# Changing a minibinder against an Enterococcus DUF5085 protein

The target is a DUF5085 domain-containing protein from Enterococcus, and the sequence used here may be just one domain of it. The binding site is a glutamate-rich helical stretch and the loops and strands beside it.

Target sequence: MEGKIIQVEKIGYQNVVSKQEKIFYRKLDNFFQEFLEGISESKKHLRGPMMYSLNNVPTDEMVDIEVFMPIYESEFKKEGYKFSSYIEIENLLQTTIKKNYEESAEQAYGELLIALEENLLEINTPFYHILPMNEYEEVKLLIGYN

Starting binder, a helical miniprotein of 74 residues: GLSILEAFMKLRKFLRSSGFSKEERLSVLRSFNKYYNYPEVRTEVNDLIDNSSPNETKEELKKKLAEIFEEAKQ

Predicted starting complex, target first:
């Protein structure tokens, strides 16, 4: 699979549950698991895909992460969670992160940033990671520009 | 240590403030992305940025950056 960079006019999702926390990076999987369990405990159904963003630069091994899950229901209420009827991010560059190579993931950020610089575009959003819905798909990495 | 995103953004800002042209910035950023996983590259680039003097010329900075990337190739 090639890490070809493409332009995406927008991404959009309906009925999105989200949660944002500052956590230690080593607890990322636990954070995702607890997030999804909270949705299931509220008897809501995951539509997907799961997406996350890195909202601030990490400090002291902590990350400011926001995770998003579209659900089938049109409402959600739980302490610490946010619900949005619709989210939309416009004007993005997209690439894929090859799943079998950690160094390829690191270079994917750099390649998007180089593409922004090449086109004289400024970063307007955090990086978004759209997680695959099955084991045969790859992570999409996106950055919004202006 | 710095993540690649942090390091890349820091270097990008530094090159712009140091008067590098678009072509010059792209050359440096592509080299950095290629060699980022070499620990000495990350450390030396970060030290260069942190310790640079306002009196250093762009040509002096280009030479120092080139030396960092050349040592990584060996």
């Amino acid at each position: 699979m090639e890490g070809k960079i493409i332009q995406v006019e927008k991404i959009g999702y309906q009925n999105v549950v989200s949660k944002q926390e500052k956590i230690f990076y080593r607890k990322l999987d636990n954070f995702f698991q607890e997030f999804l369990e909270g949705i299931s405990e509220s008897k809501k159904h995951l539509r997907g895909p799961m997406m996350y963003s890195l909202n601030n630069v990490p400090t002291d091994e902590m990350v400011d992460i926001e995770v998003f899950m579209p659900i089938y229901e049109s409402e959600f209420k739980k302490e610490g969670y946010k619900f949005s009827s619709y989210i939309e991010i416009e004007n993005l560059l997209q690439t894929t992160i090859k799943k079998n190579y950690e160094e390829s993931a690191e270079q994917a950020y750099g390649e998007l940033l180089i593409a922004l610089e090449e086109n004289l575009l400024e970063i307007n959003t955090p990086f978004y990671h759209i997680l695959p819905m099955n084991e045969y798909e790859e992570v999409k990495l996106l950055i919004g520009y202006n | 240590g710095l993540s690649i995103l942090e390091a890349f953004m820091k270097l990008r800002k530094f090159l712009r403030s140091s008067g590098f042209s678009k072509e010059e910035r792209l050359s440096v950023l592509r080299s950095f992305n290629k060699y980022y996983n070499y620990p000495e590259v990350r450390t030396e680039v970060n030290d260069l940025i942190d310790n640079s003097s306002p009196n250093e010329t762009k040509e002096e900075l280009k030479k120092k950056l080139a030396e960092i990337f050349e040592e990584a190739k060996q």

The site runs from target Glu102 to Glu118, with Gly110, Leu113 and Ile114 in the middle and Val57, Pro58, Glu122, Ile123 and Phe127 in nearby loops. The binder lays its first two helices against it.

All structures and binding outcomes here are computed, and none is measured. Each mutant is made from, and compared with, the working design, meaning the best one so far.

## Glu6Val + Arg12Gln

The Glu6Val + Arg12Gln mutant is a poorer predicted binder than the start. In the binder's first helix, Val6 touches target Val57 just as glutamate did. Arg12, however, formed salt bridges with target Glu117 and Glu122, and neutral glutamine offers only a hydrogen bond to Glu117. Binder Arg16 also loses Glu122. The lost charge pairing is a likely cause, though neither change is tested alone.

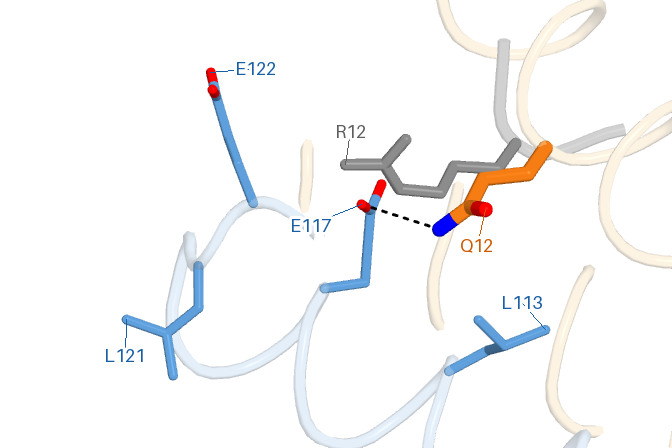
Arg12Gln near target Glu117 and Glu122, with the old side chain in gray, the new one in orange and target residues in blue. Each close-up shows one of several predicted models, with close polar atoms joined by dashes; the text follows the consensus of the predictions, so the two can differ.

## Ile4Met + Tyr36His

With Ile4Met + Tyr36His, predicted affinity is higher. Met4 keeps isoleucine's contact with target Glu106. In the second helix, His36 settles against that same glutamate, which tyrosine only grazed, and binder Arg42 gains a salt bridge to it. The pair may simply fit better around Glu106, and both changes enter the working design.

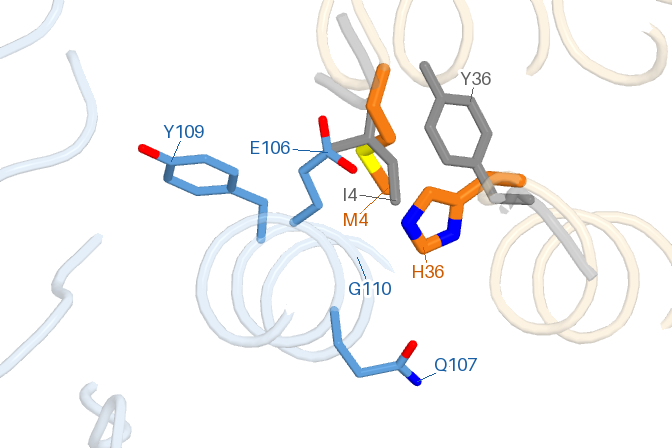
Ile4Met + Tyr36His beside target Glu106, Gln107 and Tyr109.

## Leu5Tyr + Phe8Gln

Leu5Tyr + Phe8Gln reduces predicted binding. Leu5 lay against target Pro58 and Phe127, and tyrosine keeps only Phe127. Phe8 covered target Gly110, Leu113 and Ile114, whereas glutamine reaches only Leu113. Glycine leaves room on a helix surface for a flat ring, so a polar replacement plausibly leaves this greasy patch poorly covered.

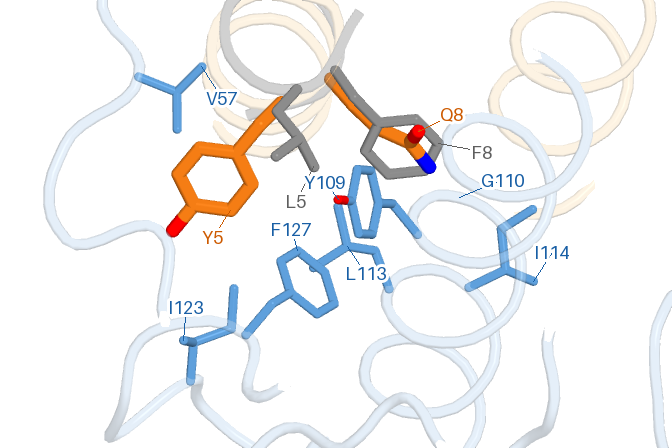
Leu5Tyr + Phe8Gln with target Gly110, Leu113, Ile114 and Phe127.

## Ser17Glu + Leu26Val

Together, Ser17Glu + Leu26Val are predicted to stabilize the complex, and both are kept. Position 17 has no lasting target contact before or after, and Val26 meets target Glu117 and Glu118 as leucine did. Binder Arg12 and Arg25 now rest against Glu117, and Asn33 hydrogen-bonds to the backbone of target Gln107. Perhaps the smaller valine lets the helices seat better.

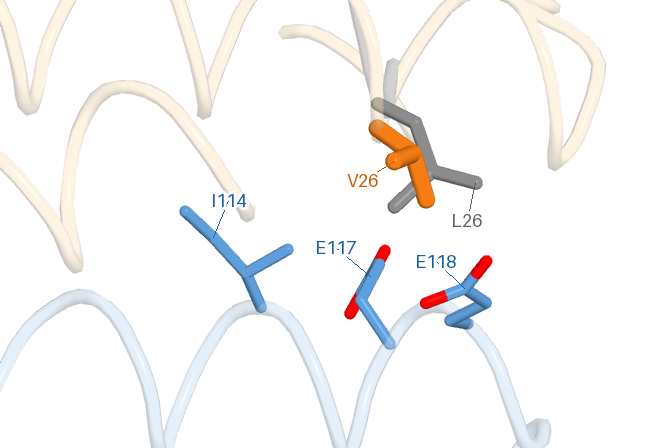
Leu26Val next to target Ile114, Glu117 and Glu118.

## Phe8Lys + Arg12Lys + Arg25Tyr

Phe8Lys + Arg12Lys + Arg25Tyr is a far poorer predicted binder, with no reliable placement on the target. A charge replaces the ring that covered target Leu113 and Ile114, and two arginines that paired with target Glu117 are swapped out. Any of these could be costly, but there are no trustworthy new contacts to inspect.

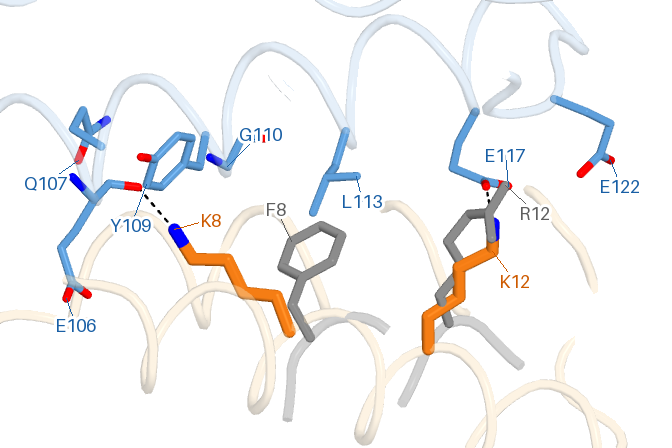
Phe8Lys + Arg12Lys with target Gly110, Leu113, Glu117 and Glu122.

## Met4Asn + Arg30Val + Asn33His

For Met4Asn + Arg30Val + Asn33His, predicted affinity is much lower. Asn4 still touches target Glu106, and His33 hydrogen-bonds to target Gln107 and Glu111. Val30 keeps arginine's contact with target Ile114 but cannot form its salt bridge to Glu118. Binder Arg12 and Arg42 lose salt bridges too, and the new hydrogen bonds apparently fail to compensate.

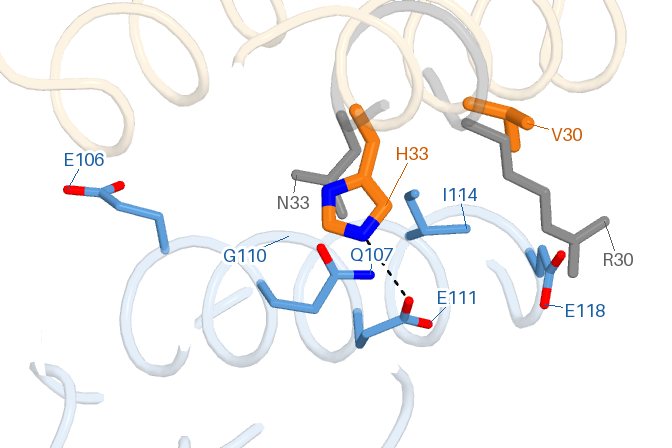
Asn33His + Arg30Val near target Gln107, Glu111, Ile114 and Glu118.

## Arg12Lys + Leu29His

Predicted binding is sharply reduced by Arg12Lys + Leu29His. Lysine holds on to target Glu117 but misses Glu122, suggesting that arginine's broad charged tip is better at spanning the two. Leu29 lay across target Ile114 and Glu117, while the more polar histidine touches only Ile114. Either loss could contribute.

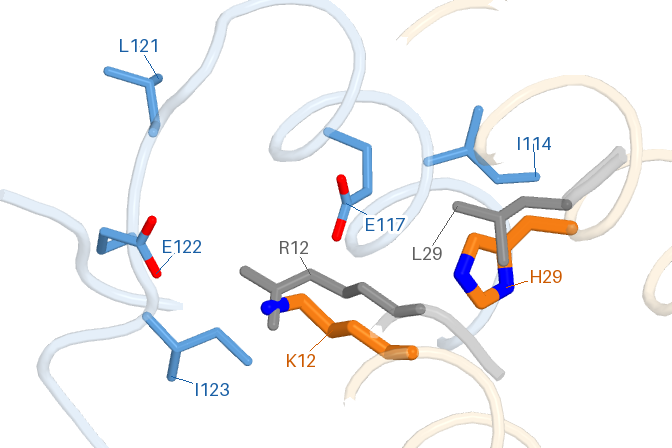
Arg12Lys + Leu29His around target Ile114, Glu117 and Glu122.

## Asn33Leu

Asn33Leu alone gives a better predicted binder and joins the working design. Asparagine touched target Gly110 and Ile114 and hydrogen-bonded to the backbone of Gln107. Leucine gives up that bond and lies along Gln107, Gly110 and Glu111. A nonpolar side chain that favors helices probably suits the shallow space over the glycine.

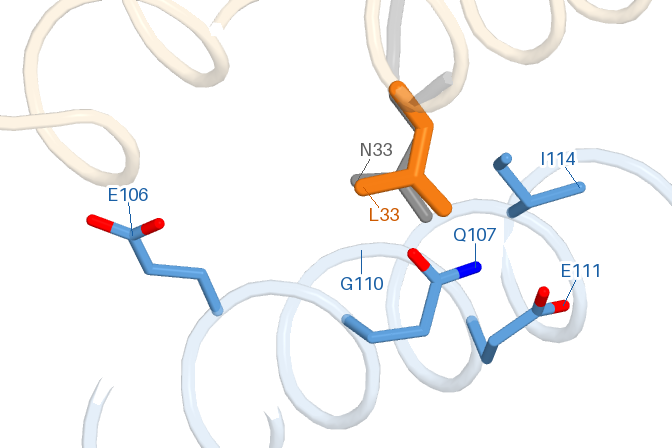
Asn33Leu against target Gln107, Gly110 and Glu111.

## Leu29Val + Arg30Ile

Leu29Val + Arg30Ile is far inferior by the computed score, and its position on the target becomes uncertain. Both original residues touched target Ile114, with Leu29 also reaching Glu117 and Arg30 pairing with Glu118. The replacements are shorter, remove a charge and branch close to the backbone, which may suit this helix poorly.

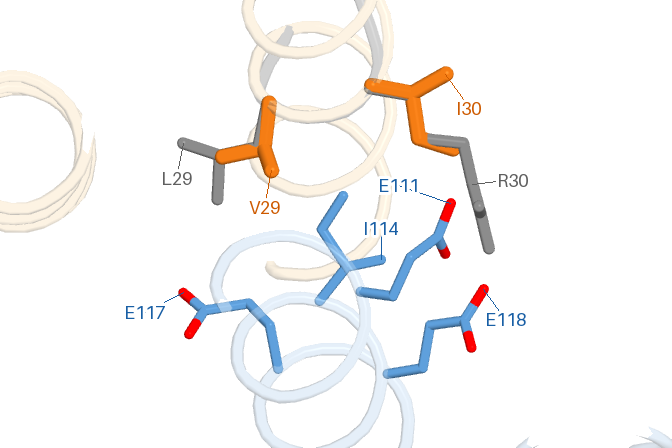
Arg30Ile + Leu29Val, overlaid on the earlier design's pose, near target Ile114, Glu117 and Glu118.

## Leu5Ser + Leu29Phe

Leu5Ser + Leu29Phe is predicted to destabilize the complex greatly. Phe29 retains leucine's contacts with target Ile114 and Glu117. Leu5 touched the rings of target Tyr109 and Phe127, and the small, polar serine reaches only Tyr109. The contacts point toward position 5, though this pair cannot settle the matter.

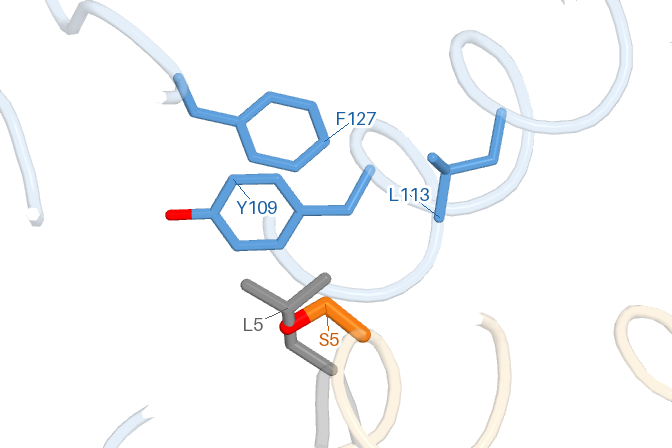
Leu5Ser with target Tyr109, Leu113 and Phe127.

## Leu5Ser

On its own, Leu5Ser also makes predicted affinity much lower. Serine only brushes target Tyr109, Leu113 and Phe127, and binder Leu29 slips off target Ile114. This change is therefore enough for a large loss, probably because it leaves a hydrophobic hollow unfilled. The effect of Leu29Phe remains unknown.

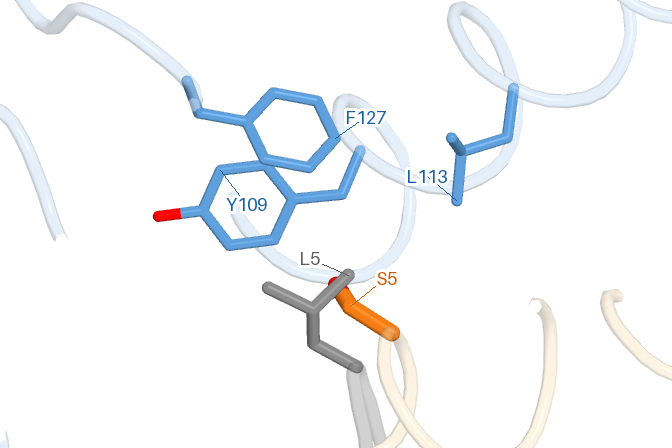
The single change Leu5Ser beside target Tyr109, Leu113 and Phe127.

## His36Ser + Asp47Asn

His36Ser + Asp47Asn leaves predicted binding essentially unchanged and is not adopted. Serine gives up histidine's contact with target Glu106 and just skims Gln107. Position 47, in the third helix, makes no steady target contact in either form. The histidine contact seems dispensable.

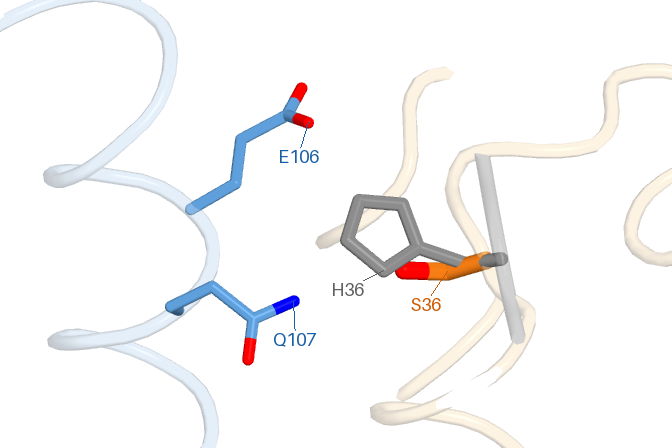
His36Ser near target Glu106 and Gln107.

## Leu5Asn

The Leu5Asn mutant is a poorer predicted binder. Asparagine keeps target Tyr109 but loses Phe127, and binder Leu29 again parts from target Ile114. Since asparagine is close to leucine in size, the result suggests that this position needs nonpolar character as well as bulk.

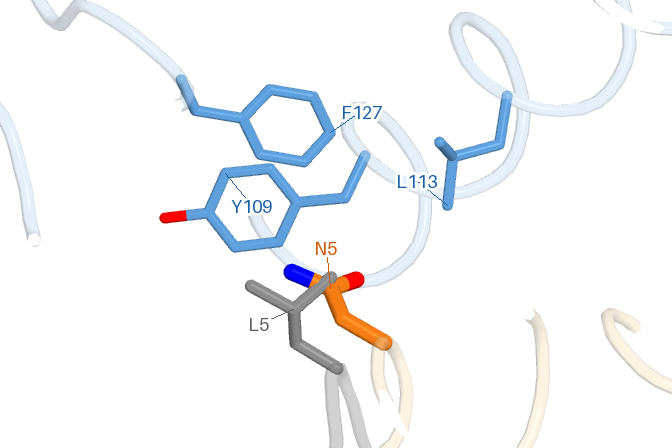
Leu5Asn with target Tyr109, Leu113 and Phe127.

## Ser3His

With Ser3His, predicted affinity is about the same, so the working design stands. Serine scarcely reached target Asp60, and histidine finds no steady partner. Target Val57 trades contact with binder Glu6 for Met9. Position 3 appears to lie outside the useful interface.

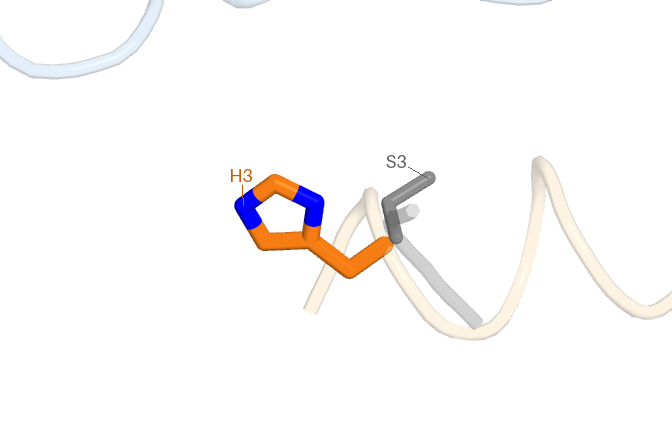
Ser3His, with no target residue close enough to draw.

## His36Gly + Arg42Gln + Glu44Leu

Predicted binding is improved by His36Gly + Arg42Gln + Glu44Leu, and all three are carried forward. None of the new residues steadily touches the target, and both the His36 contact and the Arg42 salt bridge with target Glu106 disappear.

The gains come at the binder's N-terminal end. Leu2 meets target Tyr109, Leu5 meets Pro58, and the backbone at Met4 hydrogen-bonds to Glu106. Freeing that glutamate may let the first helix settle in, but no single change can take the credit.

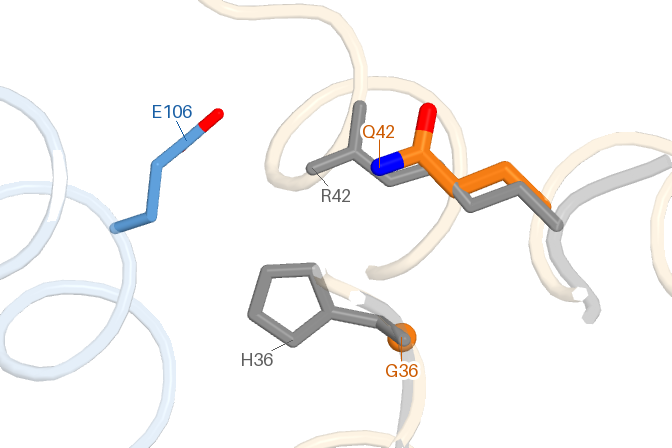
His36Gly + Arg42Gln beside target Glu106.

## Leu5Phe + Glu6Met

Leu5Phe + Glu6Met is much inferior by the computed score. Phe5 touches target Tyr109, Leu113 and Phe127 but loses leucine's contact with Pro58 and the backbone hydrogen bond to Glu106. Position 6 shifts from target Pro58 to Thr59, and the binder's Met4 backbone bond goes as well. The ring may be too bulky here, though Met6 could share the blame.

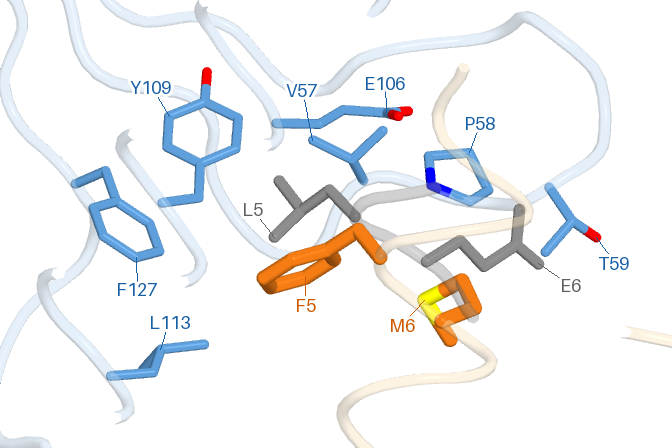
Leu5Phe + Glu6Met among target Pro58, Thr59, Tyr109 and Phe127.

## Leu2Pro + Leu5Ser

Predicted affinity falls steeply with Leu2Pro + Leu5Ser. Leu2, just ahead of the first helix, nestled among target Tyr25, Leu54, Pro58 and Tyr109, and proline keeps only Tyr25. Ser5 makes only glancing contact with target Glu106 and Tyr109. Since serine was already very costly alone, proline's share is unclear.

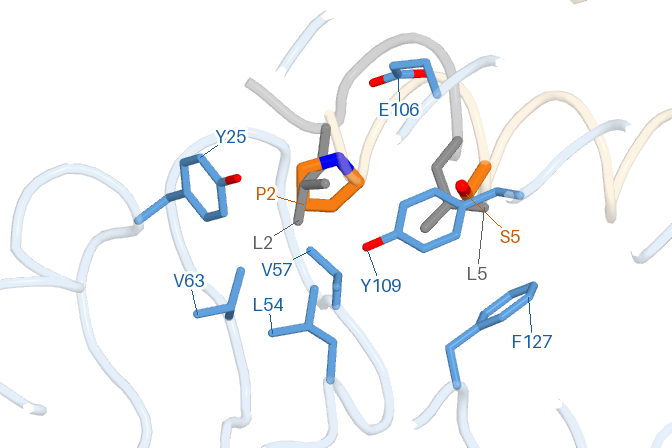
Leu2Pro + Leu5Ser near target Tyr25, Leu54, Tyr109 and Phe127.

## Arg25Gly + Arg30Lys + Leu33Val

Arg25Gly + Arg30Lys + Leu33Val is predicted to destabilize the complex severely, leaving no dependable binding arrangement. Glycine removes a salt bridge to target Glu117, lysine alters the partner of Glu118, and valine shortens the side chain over Gly110. Glycine and valine may also weaken the binder's second helix.

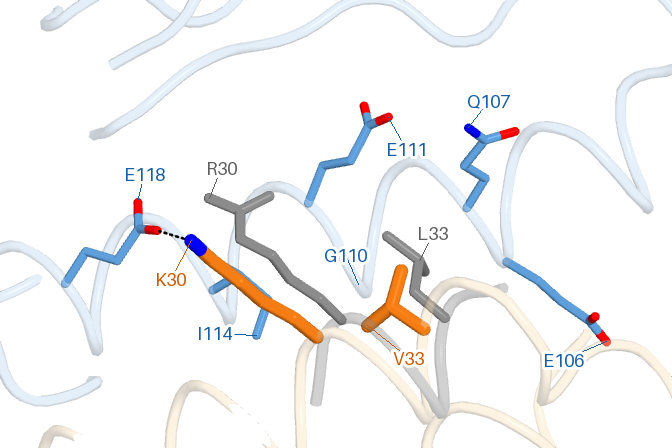
Leu33Val + Arg30Lys with target Gln107, Gly110, Ile114 and Glu118.

## Leu5Asn + Arg16Asn + Arg30Asn

The Leu5Asn + Arg16Asn + Arg30Asn mutant is a much poorer predicted binder and cannot be placed with confidence. Leu5Asn was unfavorable alone. The other changes remove the charges that paired Arg16 with target Glu117 and Glu122, and Arg30 with Glu118, so hydrophobic and charged contacts probably suffer together.

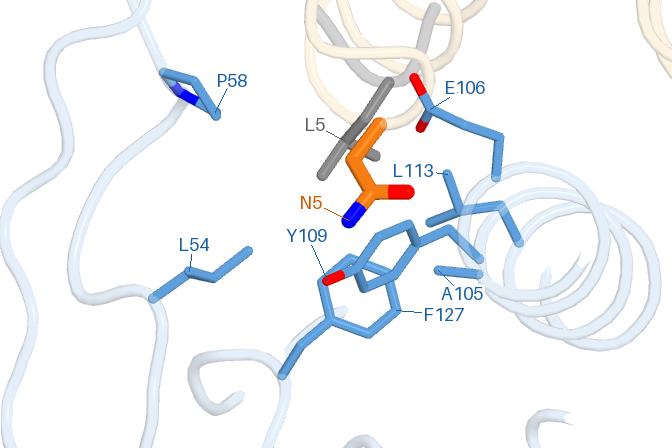
Leu5Asn, overlaid on the earlier design's pose, near target Pro58, Tyr109 and Phe127.

## The final design

The best design overall is the working design that emerged from His36Gly + Arg42Gln + Glu44Leu. Relative to the start, it carries Ile4Met + Ser17Glu + Leu26Val + Asn33Leu + Tyr36Gly + Arg42Gln + Glu44Leu. It is a far better predicted binder, with a confidently modelled interface.

Final sequence: GLSMLEAFMKLRKFLRESGFSKEERVSVLRSFLKYGNYPEVQTLVNDLIDNSSPNETKEELKKKLAEIFEEAKQ

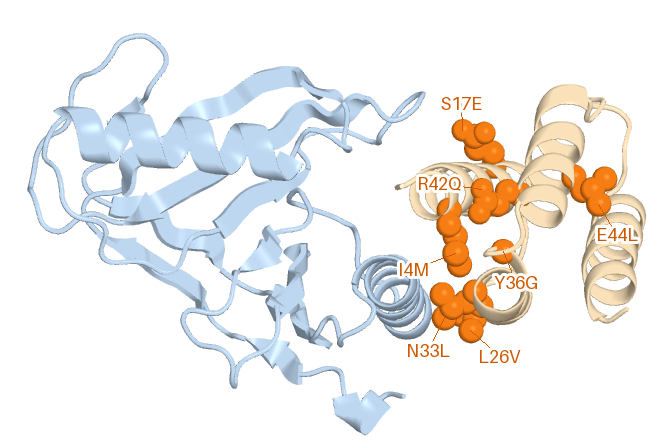
The whole final complex, with the target in pale blue, the binder in pale orange and side chains that differ from the start as orange spheres.

## What this target wants

The predictions favor a nonpolar center. The firmest evidence is for leucine at binder position 5, against target Pro58, Tyr109 and Phe127, and at position 33, over target Gly110, because both positions were changed singly. Binder Leu2, Phe8, Met9 and Leu29 extend the cover toward target Leu54, Leu113 and Ile114.

They also favor arginines along the acidic edge, with binder positions 12, 16 and 25 facing target Glu117, position 16 also reaching Glu122, and position 30 facing Glu118. Every mutant replacing one of these fares worse, even with lysine, although each carries other changes too.

Binder positions 3, 17, 36 and 47 look more tolerant, and the Arg42 salt bridge to target Glu106 appears expendable. The predictions argue against small or polar residues at position 5 and, less directly, against rings there, polar residues at position 8, replacing Leu29, and stripping the arginines from the acidic edge.